# Tuning an antibody against the ribonuclease VapC

Our target is VapC from Alphaproteobacteria, a member of a ribonuclease family known as the toxins of bacterial toxin-antitoxin systems. The site we are looking at is mostly helical, with a short stretch of loop, and our binder is an antibody Fv. Every structure and binding outcome here comes from a model's prediction, and none from measurement.

Here is the target, possibly one domain of a longer protein: MIVVDASALVAIIAGEPDANTFAAALSERDEIYLSTATAVETFIVVGSRWGGEGRARLEQILTTAGIRLQPVDERLMRMAIEGFDRFGRGSGHPARLNYGDCFSYALARVLDAPLLFKGDDFIHTDVRSAL

And here is the starting antibody: VH: EVKLHQSGAELVNPGASVKISCKAPGYTNVLLIIEWVKQRPGHGLEWIGEIFIKDGLTNYNEKFKDKATFTADTSSNTAYMQLSSLTSDDSAVYYCAKWFIYYWGQGTTVTVSS VL: DIELTQSPSSMYASLGERVTITCKASQDAYKYLNWFQQKPGKSPKTLIYHADKLADGVPSRFSGSGSGQDYSLIISSLEFEDMGIYYCLQWGPLLQTFGGGTKLELK

Predicted starting complex, target first:
């Protein structure tokens, strides 16, 4: 079981140098989850960069990799709030989670699953890296 | 280093079809995408399209939509490209590539007899 | 669709010379641009990826730079084995576009 952040999906779509590492991590797990809030964020980012072609590629990747969308319910919402209070910008913590990061954080915590992400946003939090 | 292995050279008659293969042994990545590229002398490189090996999902360059057909065999990690209604303009070296056209196959020369 | 205009289409250069080849995109490519070399009878070999990252096993005399619409491949000191054709490639989600190529010849 693994949760995927927008940063990893964008790296895959863009063909960034580490795209193969992220795609391989998806291949190692039977269940891959993405919060619907994180999905919205990712569609906005790829649409802004590449228009409809970027959105179409994201749909193809979600389907082919078998990524399951998880709705933001009250449990997820409350965990996202807790994540922001502990690790958000302005908390004084080295992990400076933004609004979107909190949903990836929350889903990883609720599912007790590692998170697949690119960059340093989550390395100082209590979620495990999938890498 | 990952190696892509393409089928051998083809000499074919005008109007015929040809099918070339690209094998990526040892790959377990669910997002394995094989890209197809055409190179004619003096015409540079052209992207033909791509196929997702796992589910056979395809994207074609509009220019090649009526010329090329992609298929895949997931169990052998092999992609195929069929070129139809061959003309002299189809005489070229055809490459497969993967990983956003970072790793290249050795190429397959197709010669359409005049 | 992004068009890539590669310049020059061909050039002559001397050993030890600094060579610059340019690739101009018709719109922002967001640094999703690769450079590769092809020698006669050989498959292409990737030199630079993501505009400025050196590919494995490529000599450090090769470098890439650029952002937005303007990208360059630089050979700091030309060597004999650097003769060949150089291409840029813009990588996009559903459409990949090649530059027209630059033939690099000695002298």
């Amino acid at each position: 079981m693994i949760v995927v952040d927008a940063s990893a999906l964008v790296a895959i779509i863009a063909g960034e140098p580490d795209a193969n590492t992220f795609a391989a991590a998806l291949s190692e797990r039977d269940e891959i989850y993405l919060s619907t809030a994180t999905a919205v964020e990712t569609f906005i980012v790829v649409g802004s960069r590449w228009g409809g072609e970027g959105r179409a590629r994201l749909e193809q990747i979600l389907t082919t990799a078998g990524i399951r969308l998880q709705p933001v319910d009250e449990r997820l919402m409350r965990m996202a709030i807790e994540g922001f209070d502990r690790f958000g910008r302005g908390s004084g913590h080295p992990a400076r989670l933004n609004y979107g990061d909190c949903f990836s954080y929350a889903l990883a915590r609720v599912l007790d699953a590692p998170l697949l992400f690119k960059g340093d946003d989550f390395i100082h939090t209590d979620v495990r890296s999938a890498l | 280093e990952v190696k892509l292995h393409q089928s051998g050279a083809e000499l074919v008659n005008p109007g015929a079809s040809v099918k070339i293969s690209c094998k990526a042994p040892g790959y377990t990545n669910v997002l394995l995408i094989i890209e197809w590229v055409k190179q004619r002398p003096g015409h540079g490189l052209e992207w033909i399209g791509e196929i997702f090996i796992k589910d056979g999902l395809t994207n074609y360059n509009e220019k090649f939509k009526d010329k090329a057909t992609f298929t895949a065999d997931t169990s052998s990690n092999t992609a195929y490209m069929q070129l139809s209604s061959l003309t002299s303009d189809d005489s070229a070296v055809y490459y497969c590539a993967k990983w956003f056209i970072y790793y290249w196959g050795q190429g397959t020369t197709v010669t359409v007899s005049s | 669709d992004i068009e890539l205009t590669q310049s020059p289409s061909s050039m002559y250069a001397s050993l030890g010379e600094r060579v610059t080849i340019t690739c101009k995109a018709s719109q922002d490519a967001y640094k999703y641009l690769n450079w590769f070399q092809q020698k006669p009878g050989k498959s292409p070999k990737t030199l630079i990826y993501h505009a400025d990252k050196l590919a494995d096993g490529v000599p450090s005399r090769f470098s890439g730079s650029g952002s937005g619409q303007d990208y360059s491949l630089i050979i700091s000191s030309l060597e004999f084995e650097d003769m060949g054709i150089y291409y840029c490639l813009q990588w996009g989600p559903l459409l990949q576009t090649f530059g027209g190529g630059t033939k690099l010849e000695l002298k």

Numbering runs sequentially along each chain, and antibody residues carry the label VH or VL. We compare each design with the running best, beginning with this starting antibody.

## Design 1: VH F100P and VL W91R

Once VH F100P and VL W91R are made, the predicted interaction with the target is strengthened. In CDR-H3, VH Phe100 rests on the target's Gly15 and Ala19, and proline keeps only Gly15. In CDR-L3, VL Trp91 lies against Ala14, whereas arginine hydrogen-bonds to the backbone of both Ala14 and Gly15. VH Lys98 also gains a bond to the target's Asn20.

Arginine is a good donor for exposed backbone, which may explain the gain, though we can't separate the two mutations. We carry both forward.

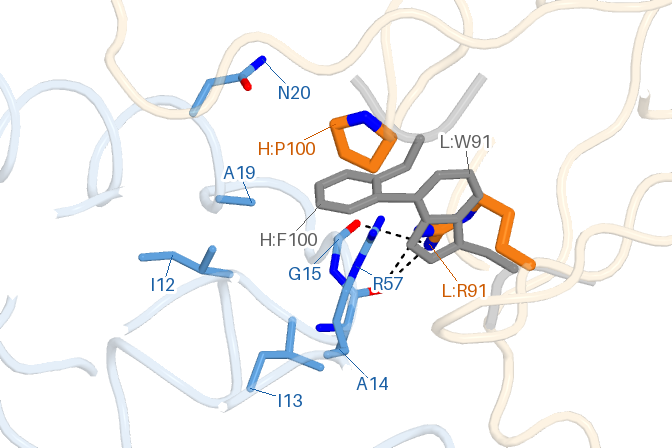
VH F100P and VL W91R near the target's Ala14, Gly15 and Ala19, with old side chains gray, new ones orange and target residues blue. These views use one predicted model apiece and draw its polar contacts as dashes; the text counts only contacts that most of the models share.

## Design 2: VH D55V

The VH D55V mutation compromises predicted affinity. VH Asp55, in CDR-H2, hydrogen-bonds to the target's Thr64. Valine still touches that threonine but cannot bond to it, and neighboring VH Lys54 loses its own hold there. This spot seems to need a polar partner, so aspartate stays.

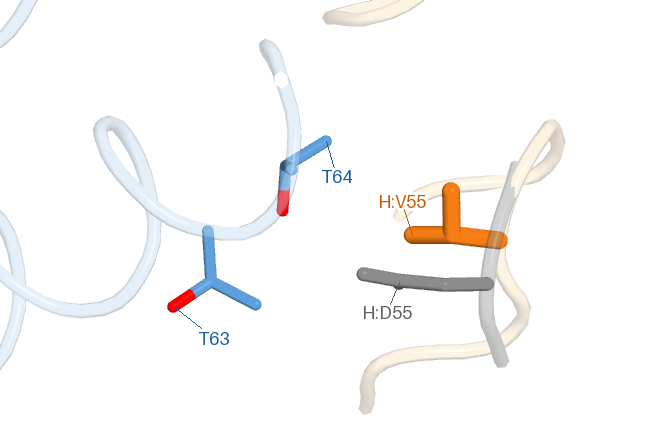
VH D55V beside the target's Thr63 and Thr64.

## Design 3: VH F52I and P100S, VL R91N and L94V

Here's what these four mutations do: they sharply lower predicted affinity. VH Phe52 covers the target's Gln60 and Thr64, which isoleucine only grazes. VL Asn91 loses arginine's backbone bonds, and VL Val94 keeps the target's Glu53 but gives up Arg57. VH Ser100 still meets Gly15. Shorter side chains probably leave several gaps at once, and we keep none of them.

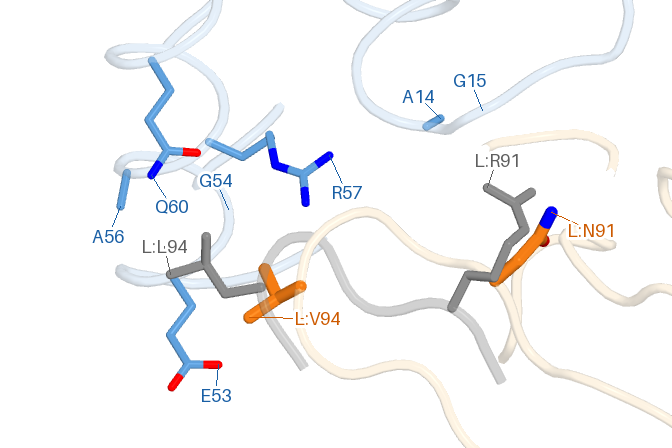
VL L94V and R91N with the target's Ala14, Gly15, Glu53 and Arg57.

## Design 4: VH L57S, VL Y49W, H50K and P93N

Once these four are in the sequence, expected affinity is lower. VL Pro93 nestles against the target's Trp50, Glu53, Gly54 and Arg57, with a backbone hydrogen bond to Arg57, while asparagine only brushes Trp50 and Glu53. VH Ser57 largely loses leucine's contact with Gln60.

VL Trp49 stays on the target's Pro17, and VL Lys50 trades Pro17 for a salt bridge to Glu16. That bridge apparently can't make up for the losses, and the running best stands.

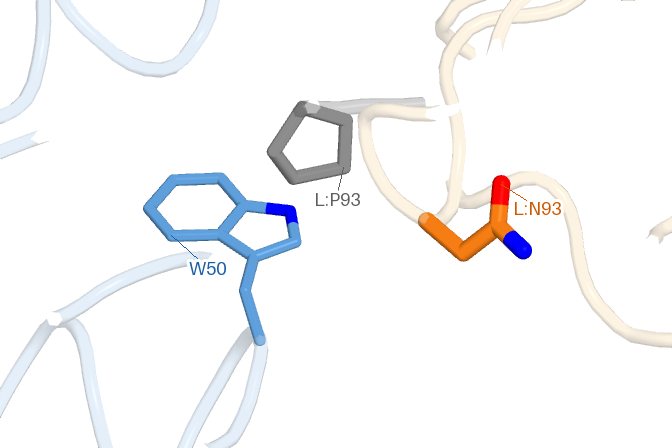
VL P93N near the target's Trp50, with the old binder laid onto the new pose.

## Design 5: VL H50R

Our note on VL H50R reads: probably a neutral change in predicted binding. In CDR-L2, histidine leans on the target's Pro17, and arginine instead forms a salt bridge with Glu16. Meanwhile VL Arg91 loses its bond to the Gly15 backbone, so gain and loss may cancel. We keep histidine.

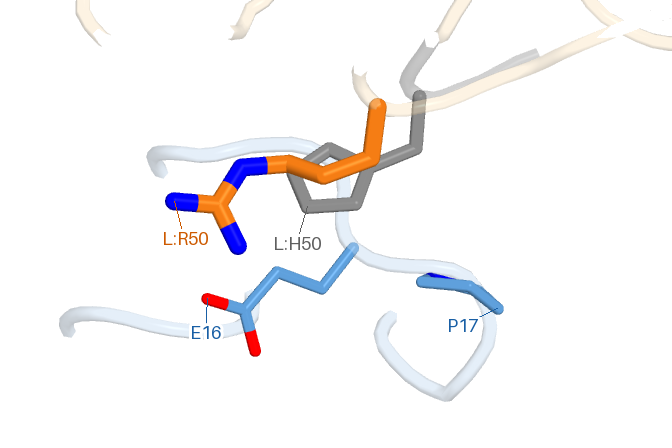
VL H50R beside the target's Glu16 and Pro17.

## Design 6: VL L95V

Once VL L95V is made, the modelled interaction stays about as it is in the running best. Leucine and valine both just skim the target's Glu53, so there seems little to lose by shortening this CDR-L3 side chain. We don't adopt it.

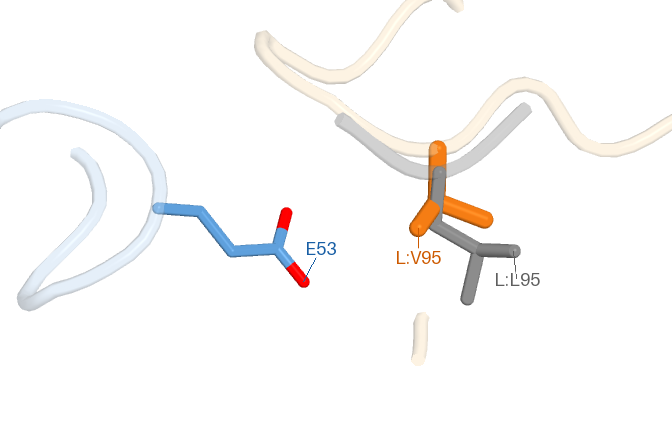
VL L95V near the target's Glu53.

## Design 7: VH I33L, VL Y49R, K53E and P93V

These mutations severely compromise predicted affinity. VL Val93 keeps only the target's Trp50 from proline's broad footprint. VL Arg49 leaves Pro17, where tyrosine sits, and VL Arg91 loses its backbone bonds. Little changes at VH 33, still marginal to Arg57, or VL 53, still on Pro17.

Replacing VL Pro93 has again accompanied a decline. Its rigid ring may shape CDR-L3, though other mutations could share the blame. We discard the set.

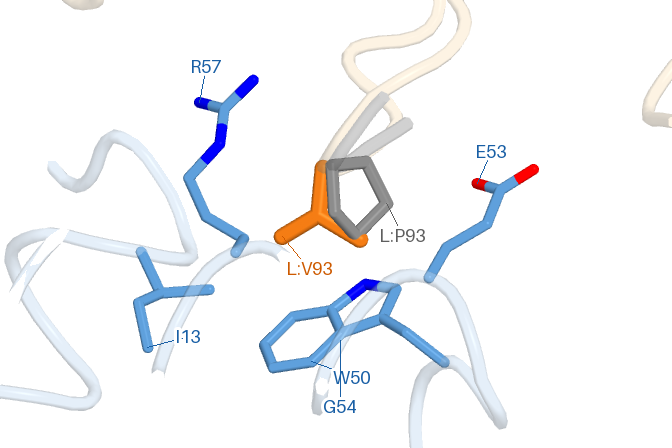
VL P93V with the target's Trp50, Glu53, Gly54 and Arg57.

## Design 8: VH W99F

Here's what VH W99F does to this binder: it raises predicted affinity. In the running best, this CDR-H3 tryptophan touches the target's Ile13 and Gly15, and phenylalanine touches only Gly15. Elsewhere, VH Leu31 gains contact with Ala65, and VL His50 with Glu16. Perhaps the smaller ring lets the neighboring loops settle closer, since its own contacts don't explain the gain. This becomes the running best.

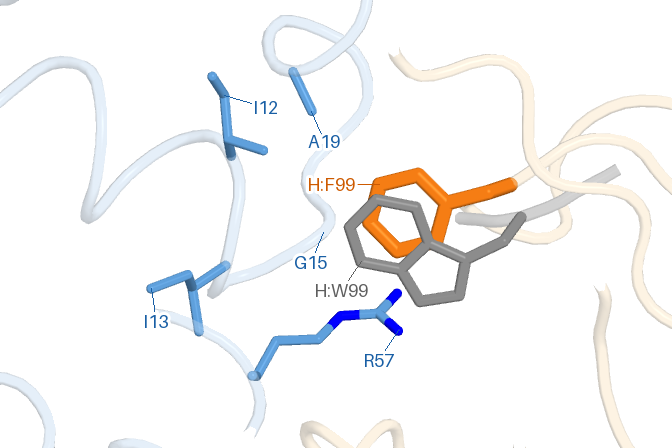
VH W99F near the target's Ile13 and Gly15.

## Design 9: VH E50Q

Once VH E50Q is in the sequence, expected affinity is far lower. VH Glu50, in CDR-H2, forms a salt bridge with the target's Arg57. Glutamine has nearly the same shape and still hydrogen-bonds to it, but has no charge. A few contacts slip elsewhere too, including VL Pro93 on Gly54. With only one mutation involved, we can reasonably infer that the charge matters. Glutamate stays.

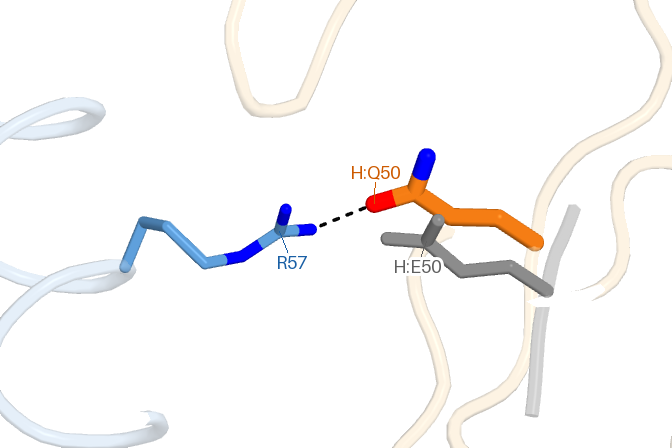
VH E50Q facing the target's Arg57.

## Design 10: VL L94Y

Our note on VL L94Y reads: probably a worse binder, by prediction. Leucine lies against the target's Glu53 and Arg57, while tyrosine keeps only Glu53. Valine loses the same contact in design 3, so leucine's fit seems to count for more than bulk. We keep leucine.

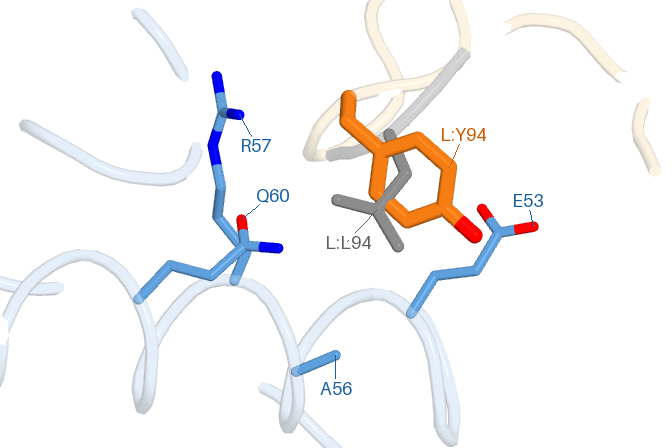
VL L94Y with the target's Glu53 and Arg57.

## Design 11: VH N29S, D55N, I101F and Y102D

Once these four are made, the computed interaction is strengthened. VH Tyr102 rests on the target's Pro17, whereas aspartate hydrogen-bonds to Asn20. VH Asn55 preserves the bond to Thr64 that valine cannot make, so that bond needs no charge. VH Ser29 loosens asparagine's contact with Ala23, and VH 101 has no steady contact either way.

The new bond to Asn20 is a plausible contributor, but nothing isolates it. All four go into the running best.

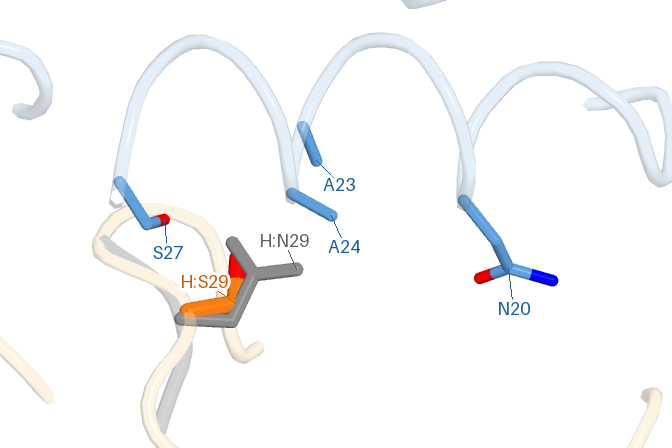
VH N29S near the target's Asn20, Ala23 and Ser27.

## Design 12: VL H50F

The VL H50F mutation spares predicted affinity, leaving it about the same. By now VL His50 both touches and hydrogen-bonds to the target's Glu16. Phenylalanine keeps the contact without the bond, which suggests the bond adds little. Histidine remains.

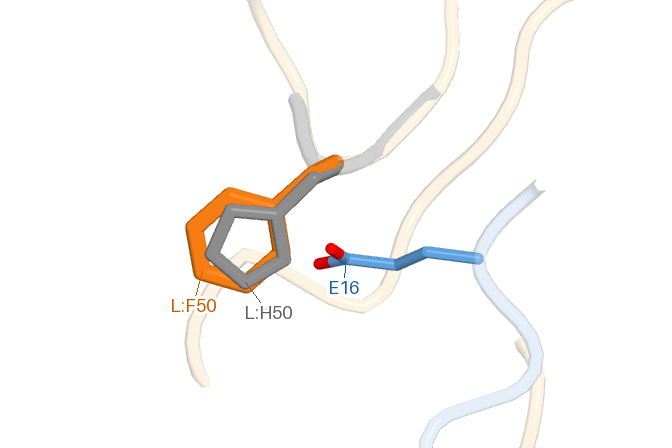
VL H50F beside the target's Glu16.

## Design 13: VH T28S, V30N and F52Q, VL H50R

Here's what this set does: it greatly lowers predicted affinity. VH Gln52 loses phenylalanine's cover of the target's Gln60 and hardly reaches Thr64, from which VH Lys54 also lets go. In CDR-H1, VH Asn30 holds Ser27 but loses valine's contact with Ala65, and VH Ser28 gives up a faint touch on Ser27.

VL Arg50 bridges to Glu16 but sits near the target's like-charged Arg49. It is neutral alone in design 5, so lost nonpolar contact in VH is the likelier cause. We keep none of these.

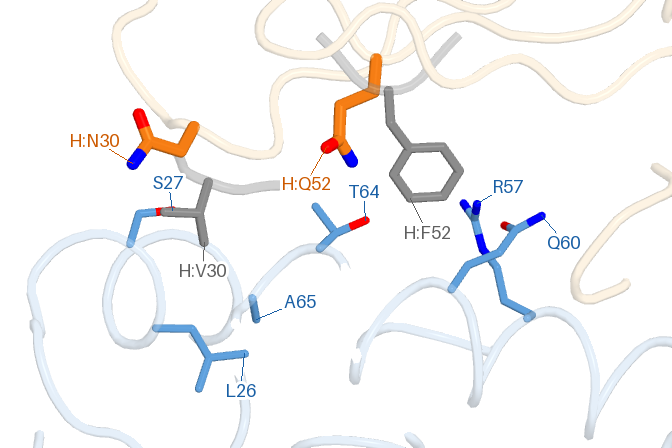
VH V30N and F52Q with the target's Ser27, Gln60, Thr64 and Ala65.

## Design 14: VH L31M, L57Y and P100F, VL Y32K

Once these are in the sequence, expected affinity is far lower. In the running best, VH Leu31 sits among the target's Ile12, Ala23, Ile61, Thr64 and Ala65. VH Leu57 meets Gln60, VH Pro100 meets Gly15, and VL Tyr32 lies on Ala14 and Trp50. The variant can't be placed reliably on the target, so we can't read its new contacts or single out a cause. We set it aside.

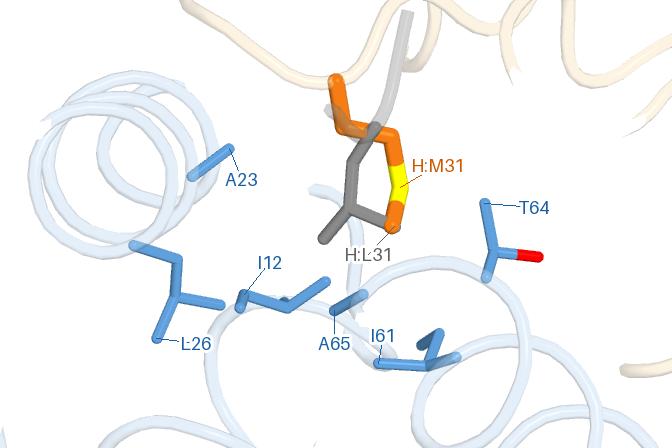
VH L31M near the target's Ile12, Ala23, Ile61 and Ala65, with the variant laid onto the earlier design's pose.

## Design 15: VH L57I and VL Y30G

Our note on VH L57I with VL Y30G reads: probably neutral for predicted binding. Isoleucine meets the target's Gln60 just as leucine does. VL Tyr30, in CDR-L1, has no lasting contact in the running best, and glycine has none either. The running best is unchanged.

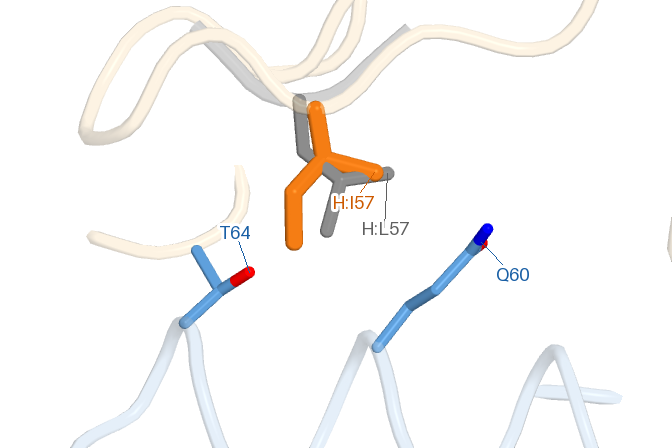
VH L57I beside the target's Gln60 and Thr64.

## What this target wants

The overall best is design 11, with a confidently modelled interface and predicted binding far better than at the start. It carries VH N29S, D55N, W99F, F100P, I101F and Y102D, plus VL W91R.

Here is its sequence: VH: EVKLHQSGAELVNPGASVKISCKAPGYTSVLLIIEWVKQRPGHGLEWIGEIFIKNGLTNYNEKFKDKATFTADTSSNTAYMQLSSLTSDDSAVYYCAKFPFDYWGQGTTVTVSS VL: DIELTQSPSSMYASLGERVTITCKASQDAYKYLNWFQQKPGKSPKTLIYHADKLADGVPSRFSGSGSGQDYSLIISSLEFEDMGIYYCLQRGPLLQTFGGGTKLELK

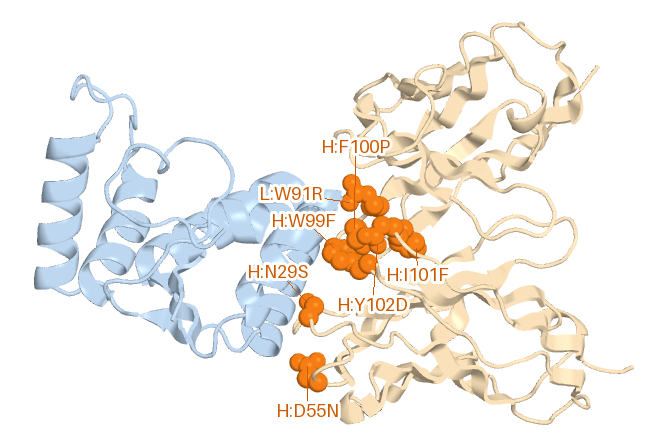
The whole final complex, with the target pale blue, the binder pale orange and side chains that differ from the start as orange spheres.

Single mutations give us the clearest lessons. The predictions favor a negative charge at VH 50 against the target's Arg57, and a hydrogen-bonding side chain at VH 55 for Thr64. They prefer phenylalanine to tryptophan at VH 99, and leucine to tyrosine at VL 94.

On evidence from grouped mutations, they also favor VL Arg91 and VH Pro100 at the target's Ala14 and Gly15, and polar partners at VH 98 and 102 for Asn20. Nonpolar contact appears to rest on VH Val30, Leu31 and Phe52, around the target's Ile61, Thr64 and Ala65, and on VL Tyr32 and Pro93 at Trp50.

VL 30, 50 and 95 tolerate the replacements tried, and a salt bridge to the target's Glu16 brings no predicted gain. What the predictions warn against is neutralizing VH Glu50, making VH 55 nonpolar and, less certainly, giving up the rings of VH Phe52 and VL Pro93.